Engineer: The site on the transcriptional regulator MraZ mixes exposed hydrophobic side chains with a glutamate-rich helix and loops that carry arginines. A binder has to cover the greasy parts without stranding those charges away from water.

The target sequence is: MSSAVFMGNGASALDGKGRFALPISFRSVLNAHSDEPGSMLVRAEPRRKCITLFGSKQVDFFQAKADETAQIALTRGDDFDPDQAAVDFWSTIKSVTIDSGGRFTLPPAFRRLYGITDGVFIVGGGRFAQIWDPERYLAESPTNPLAVEECEMFLEELRSKREGRA

The starting design, a 70-residue minibinder, is: SEEAEALAAFLAMEALIQALVEQFLAQGGGNPELRERIRKLIRQYFDMQFDYFDRFSDDEDERRRRRRRR

Backbone model:
């Protein structure tokens, strides 16, 4: 089970404590990508409307890409600040661990920034996945028709559960 | 094991929902009976998630809510 990538899509309801279940196929990928089982890294990307999740073993890949970008920029004579770029990358990352019930807690600040209240829609991106509020995902006019249809149907059911609890 | 069986059931349900959404789109995205079937499966999937977490959670509030729902 060595060539794990985040592929496909999934969803989870959030409970009242902001906890969600990572779809099982995504959980196995995360564990393969992580130094510690049940751990994930989440990143608040300032220019995106979603959270990025990845395992700790992927940090070296992202660091290598950042180093390559810096070298290209410096070779061109671009006005590039590698210290600021490192701050922008690393300061936006938080570690989250699975609880004994198999759930991950999204930090309240991340939920507030990305408008996540009742559930998440999770999109595979190979070395990482994206965590979206379902309504925000659809508002960004995504082009994958399978993901759009899944997200719409998940959102309808999330709304139904919210109304049933009220 | 009971945990392994539960995880296999989650994987099967995730795959089934995705396969039916693919079928829905292949039919042109207008079949209301298939759409309703998929929505019922999604509801069942969410219920499976909460039931699984209640059984394996150390959170006492979650276990109390599970018992009250029964």

Analyst: Every structure and binding outcome here is predicted, and none is measured. Each variant is compared with the template, meaning the best design so far.

Engineer: Tell me whether the E22D variant gains or loses affinity for the target.

Analyst: It is predicted to lose affinity. E22, in the binder's first helix, rests against target L146. Aspartate keeps the charge but is a methylene shorter and hardly reaches that leucine, while binder V21 loses touch with target E150. Reach seems to matter here, and E22 stays.

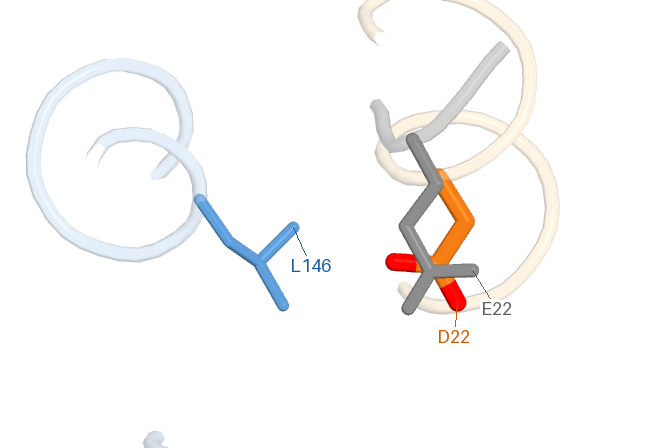
E22D beside target L146, with the old side chain in gray, the new one in orange and target residues in blue. These views use one predicted model apiece and draw its polar contacts as dashes; the discussion ignores those that don't recur across predictions.

Engineer: I'd welcome your opinion on whether I42Y pushes affinity up or down.

Analyst: Down, by prediction. I42, in the binder's second helix, nestles against target M153, F154 and E157. With tyrosine, the binder has no reliable placement, so there are no new contacts to read. A large ring with a hydroxyl may not fit that space.

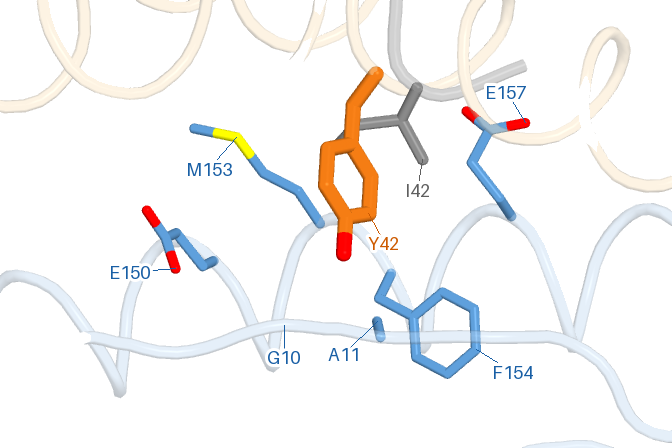
I42Y among target residues including M153, F154 and E157.

Engineer: Does Y45L weaken the interaction?

Analyst: Yes, the modelled interaction weakens. Y45, also in the binder's second helix, only grazes target A11 and P23, yet leucine leaves the binding arrangement uncertain. Such faint contacts don't explain the loss.

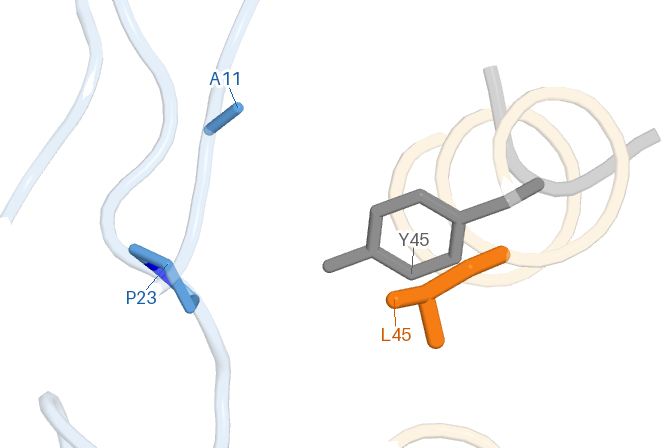
Y45L with target A11 and P23.

Engineer: Evaluate L25K: better binder, worse binder, or equivalent?

Analyst: A worse binder, as computed. L25, in the binder's first helix, covers target P145, L146 and E149. Lysine could in principle pair with that glutamate, but the variant settles into no dependable position. The proline and leucine are nonpolar, and a flexible, charged side chain is probably a poor cover for them.

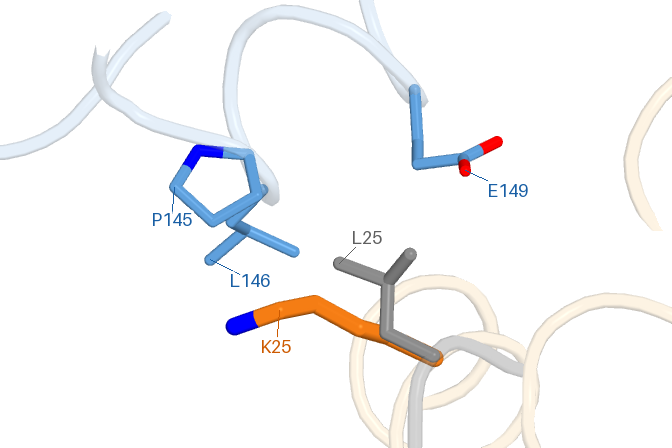
L25K beside target P145, L146 and E149.

Engineer: Say whether L7Y raises binding.

Analyst: It doesn't; predicted binding is about flat. L7, near the start of the binder's first helix, lies against target I24. Tyrosine keeps that contact and also reaches target R27, forming a hydrogen bond with it. A hydrogen bond near the surface competes with water, which may be why it buys so little. The template keeps L7.

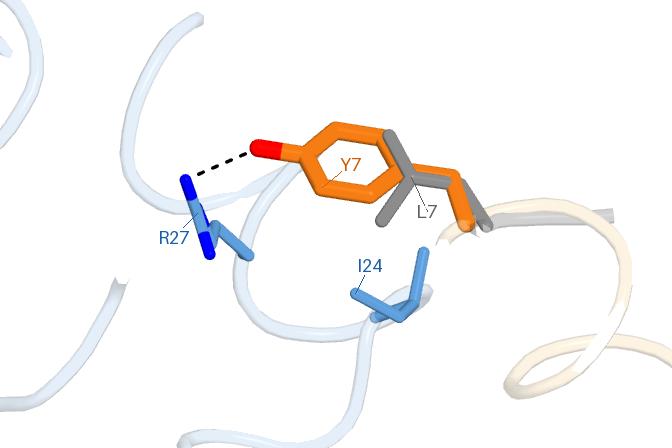
L7Y with target I24 and R27.

Engineer: Does the L25V variant gain or lose affinity?

Analyst: It gains predicted affinity. Valine meets the same target residues as leucine, P145, L146 and E149, while binder R39 stops leaning on target E156. Those contacts don't account for the gain. Perhaps a compact side chain covers this patch while giving up less freedom of motion. The template now carries V25.

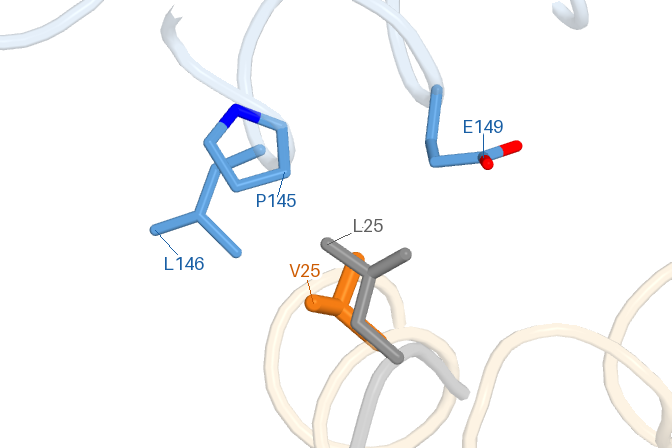
L25V against target P145, L146 and E149.

Engineer: In your opinion, does V21F/E62D push affinity up or down?

Analyst: Far down, in the prediction. V21, in the binder's first helix, sits against target L146 and E150, whereas phenylalanine lies on P145 and L146. In the third helix, binder E62 forms a salt bridge with target R19, and the shorter aspartate holds no lasting contact.

The whole binder also shifts. It picks up some contacts, including a salt bridge from its R35 to target E149, but binder L11 leaves target I24, and binder E14 loses both its contact with target P23 and its hydrogen bond to the I24 backbone. The bulky ring may lever the helix out of place, though the two replacements can't be judged separately. Neither is kept.

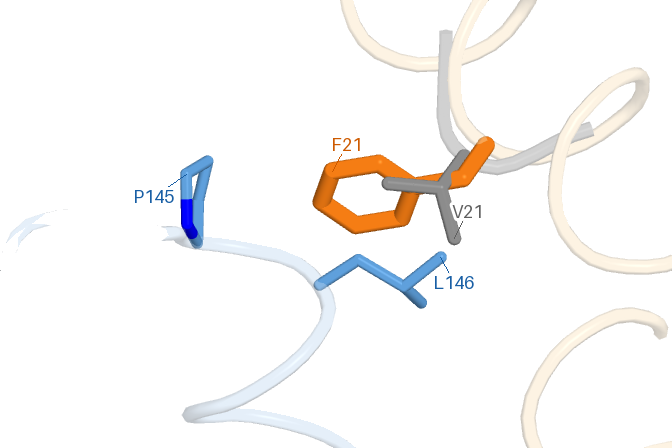
V21F near target P145 and L146, with the old binder laid onto the new pose.

Engineer: Does I42A/F53N weaken the interaction between binder and target?

Analyst: Yes, it is expected to weaken greatly. Both positions lie in the binder's second helix. Where I42 spans target M153, F154 and E157, alanine reaches only F154. F53 rests on target A21 and R103, and asparagine retains only R103. Binder I17 and Y45 now touch target F154, but binder R39 no longer lies along target M153 and E157. Both replacements remove nonpolar surface, a plausible cause, although the share of each is unknown.

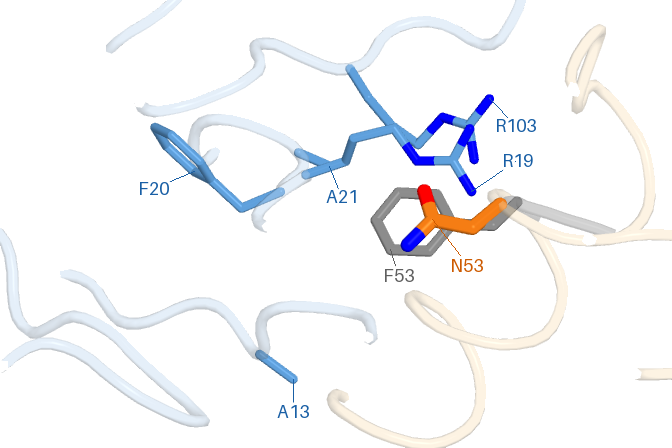
F53N among target residues including R19, A21 and R103.

Engineer: Is V25R a better binder, a worse one, or equivalent?

Analyst: A worse one, by prediction. Arginine makes a salt bridge with target E149 and still touches L146, but it gives up valine's contact with P145. With lysine also faring poorly here, this patch seems to favor nonpolar cover over a complementary charge. V25 stays.

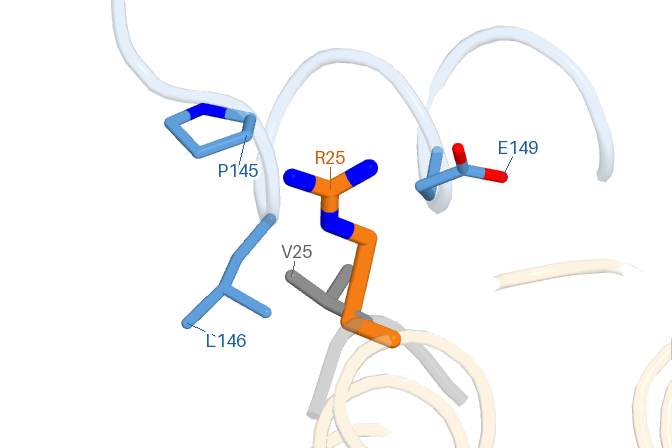
V25R with target P145, L146 and E149.

Engineer: Say whether F50V raises binding.

Analyst: It doesn't; it lowers computed binding sharply. F50, in the binder's second helix, rests on A13 in a strand of the target. With valine, no trustworthy arrangement of the complex emerges. The small side chain may fail to bridge the gap to the strand, and valine is also less comfortable in a helix.

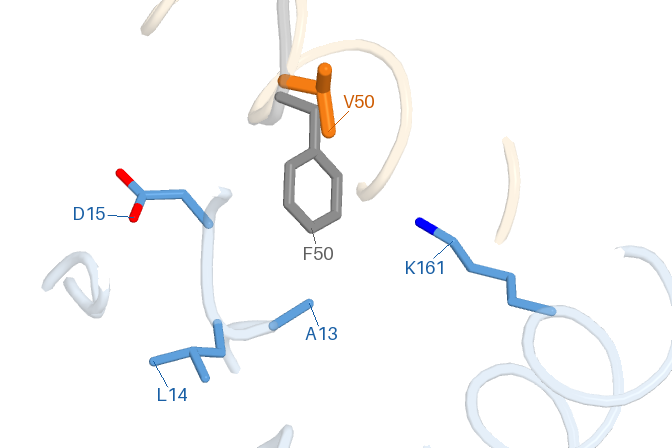
F50V near target A13, L14, D15 and K161.

Engineer: Tell me whether the F10L variant gains or loses affinity.

Analyst: It loses affinity in the model. F10, in the binder's first helix, presses against target I24, which leucine only brushes. Both side chains are hydrophobic, so the ring's extra length and breadth are probably what count.

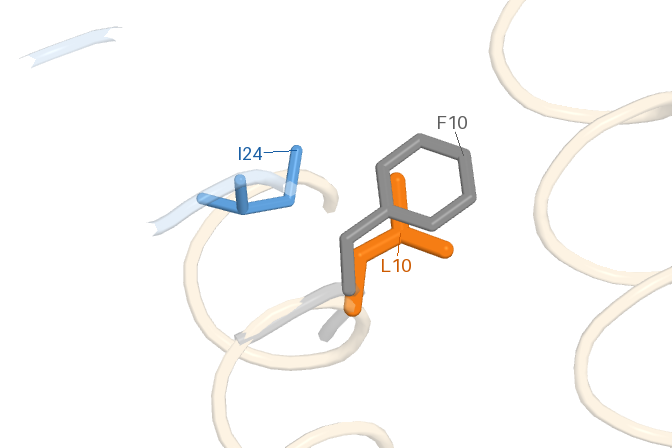
F10L beside target I24.

Engineer: Which way does F46Y push affinity, up or down?

Analyst: Down, as predicted. In the template, F46 of the binder's second helix lies between the target's strand and its acidic helix, touching A13, F154, E157, L158 and K161. Tyrosine manages only a faint contact with F154. Elsewhere, binder R39 regains contact with target E156, and binder V21 loses target E150. The sole chemical difference is a hydroxyl, which suggests that this spot lacks either the room or a partner for it.

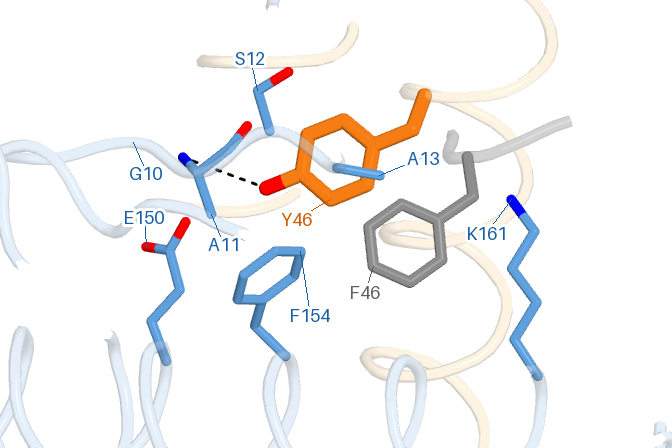
F46Y among target residues including A13, F154 and K161.

Engineer: Does L11A weaken the interaction?

Analyst: No, the modelled interaction tightens. L11, in the binder's first helix, touches target I24, and alanine still does, so the contacts offer no clear reason. Alanine favors helix formation and may let this part of the binder sit more easily against the target. L11A joins L25V in the template.

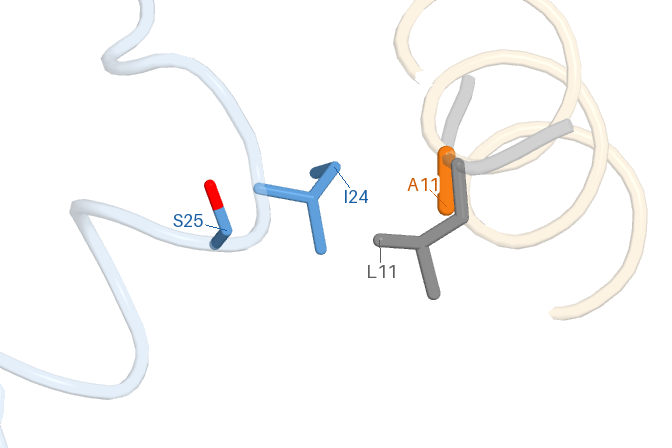
L11A beside target I24 and S25.

Engineer: Evaluate R39M: better, worse, or equivalent?

Analyst: Worse in predicted binding. R39, in the binder's second helix, lies along target M153 and E157 and forms salt bridges with E156 and E157. Methionine touches all three but has no charge to offer. Binder D47 gains a salt bridge with target K161, among other new contacts, while binder V21 loses target L146 and binder V25 loses target P145. The missing charge pairs and the looser first helix could both contribute. R39 stays.

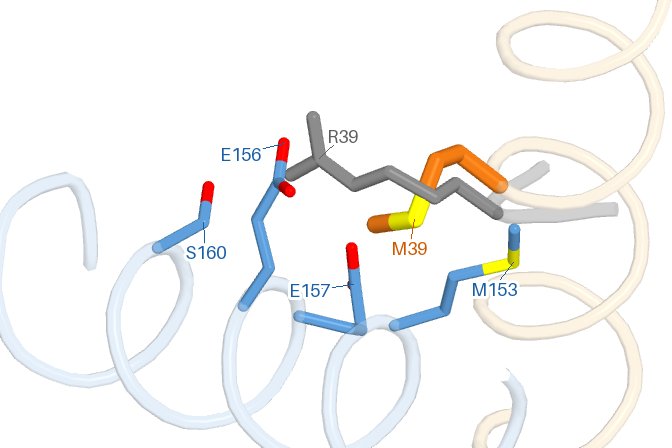
R39M with target M153, E156 and E157.

Engineer: Say whether R43A/D61T raises binding.

Analyst: It doesn't; expected binding falls a long way. R43, in the binder's second helix, forms a salt bridge with target E157, and alanine keeps only a simple contact there. Nearby, binder R39 loses its bridge to target E156 and its packing against M153 and E157. Position 61, in the binder's third helix, has no consistent target contact as either aspartate or threonine. Disruption of the charge network is a likely explanation, but an indirect effect of D61T can't be excluded.

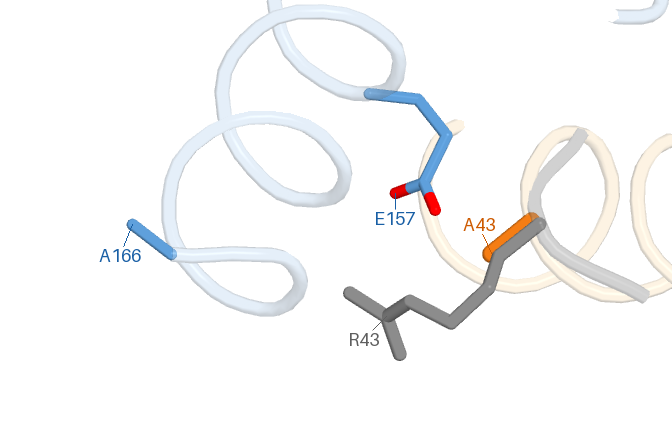
R43A with target E157 and A166.

Engineer: Does the R39M/S57D variant gain or lose affinity?

Analyst: Neither; predicted affinity is about unchanged. Methionine again gives up the salt bridges to target E156 and E157, with much the same rearrangement elsewhere. S57, in the loop after the binder's second helix, scarcely meets target R103, whereas aspartate forms salt bridges with both R19 and R103. Since R39M alone does worse on this same template, S57D appears to make up the deficit. The pair is not carried forward.

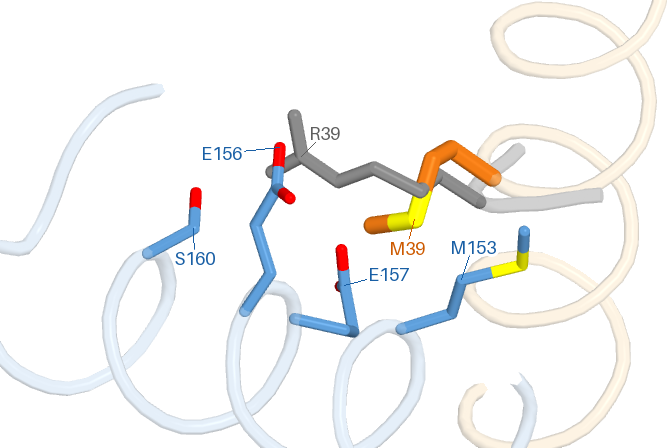
R39M in the R39M/S57D variant, with target M153, E156 and E157.

Engineer: I'd welcome your opinion on whether E3Q/S57D pushes affinity up or down.

Analyst: Up, as computed. Position 3, at the start of the binder's first helix, makes no stable target contact before or after. At binder position 57, a glancing touch on target R103 gives way to a salt bridge with target R19. That fits the apparent benefit of aspartate alongside R39M, though E3Q also changes the binder's charge and may contribute. Both replacements enter the template.

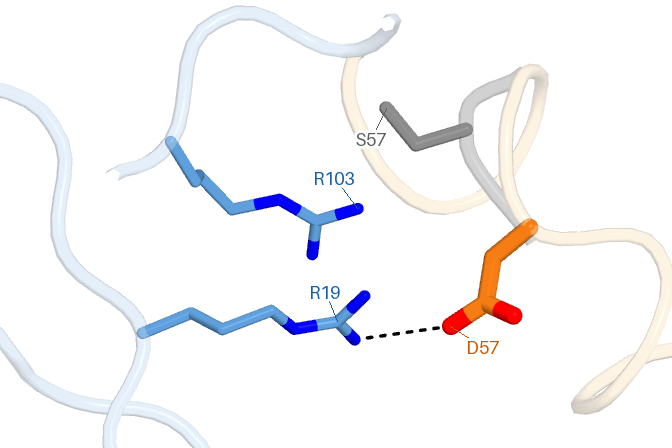
S57D near target R19 and R103, with the old binder laid onto the new pose.

Engineer: Which design comes out best overall?

Analyst: The one carrying E3Q/L11A/L25V/S57D. It is predicted to bind far better than the starting design, and its interface is modelled with confidence.

Its sequence is: SEQAEALAAFAAMEALIQALVEQFVAQGGGNPELRERIRKLIRQYFDMQFDYFDRFDDDEDERRRRRRRR

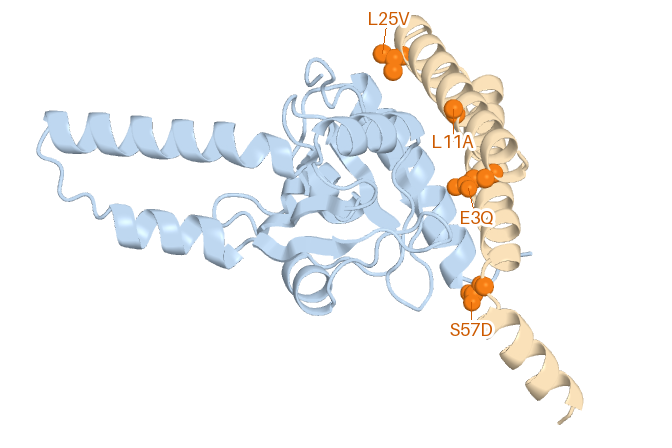
The whole final complex, with the target in pale blue, the binder in pale orange and the side chains that differ from the start as orange spheres.

Engineer: So what does this target want from a binder?

Analyst: The predictions favor a hydrophobic stripe along the binder's second helix: I42 against target M153 and F154, F46 between the target's strand and F154, and F50 on target A13. Binder F53 extends the stripe to target A21 and R103, although its contribution is never isolated.

On the first helix, the preferred size depends on the position. Target I24 is best served by a large ring at binder position 10 and a small alanine at 11, with binder E14 hydrogen bonding to its backbone. The patch around target P145 and L146 suits compact valines at binder positions 21 and 25, and the full length of glutamate at 22.

Around these nonpolar contacts, the favored design matches charges: binder R35, R39 and R43 face target E156 and E157, and binder D57 faces target R19.

The predictions argue against tyrosine at binder position 42 or 46, against trading the rings at 10, 45 or 50 for smaller aliphatic side chains, and against a positive charge at 25. They also favor keeping the arginines that meet the acidic helix. A new polar contact seems most useful where it leaves the existing hydrophobic fit intact.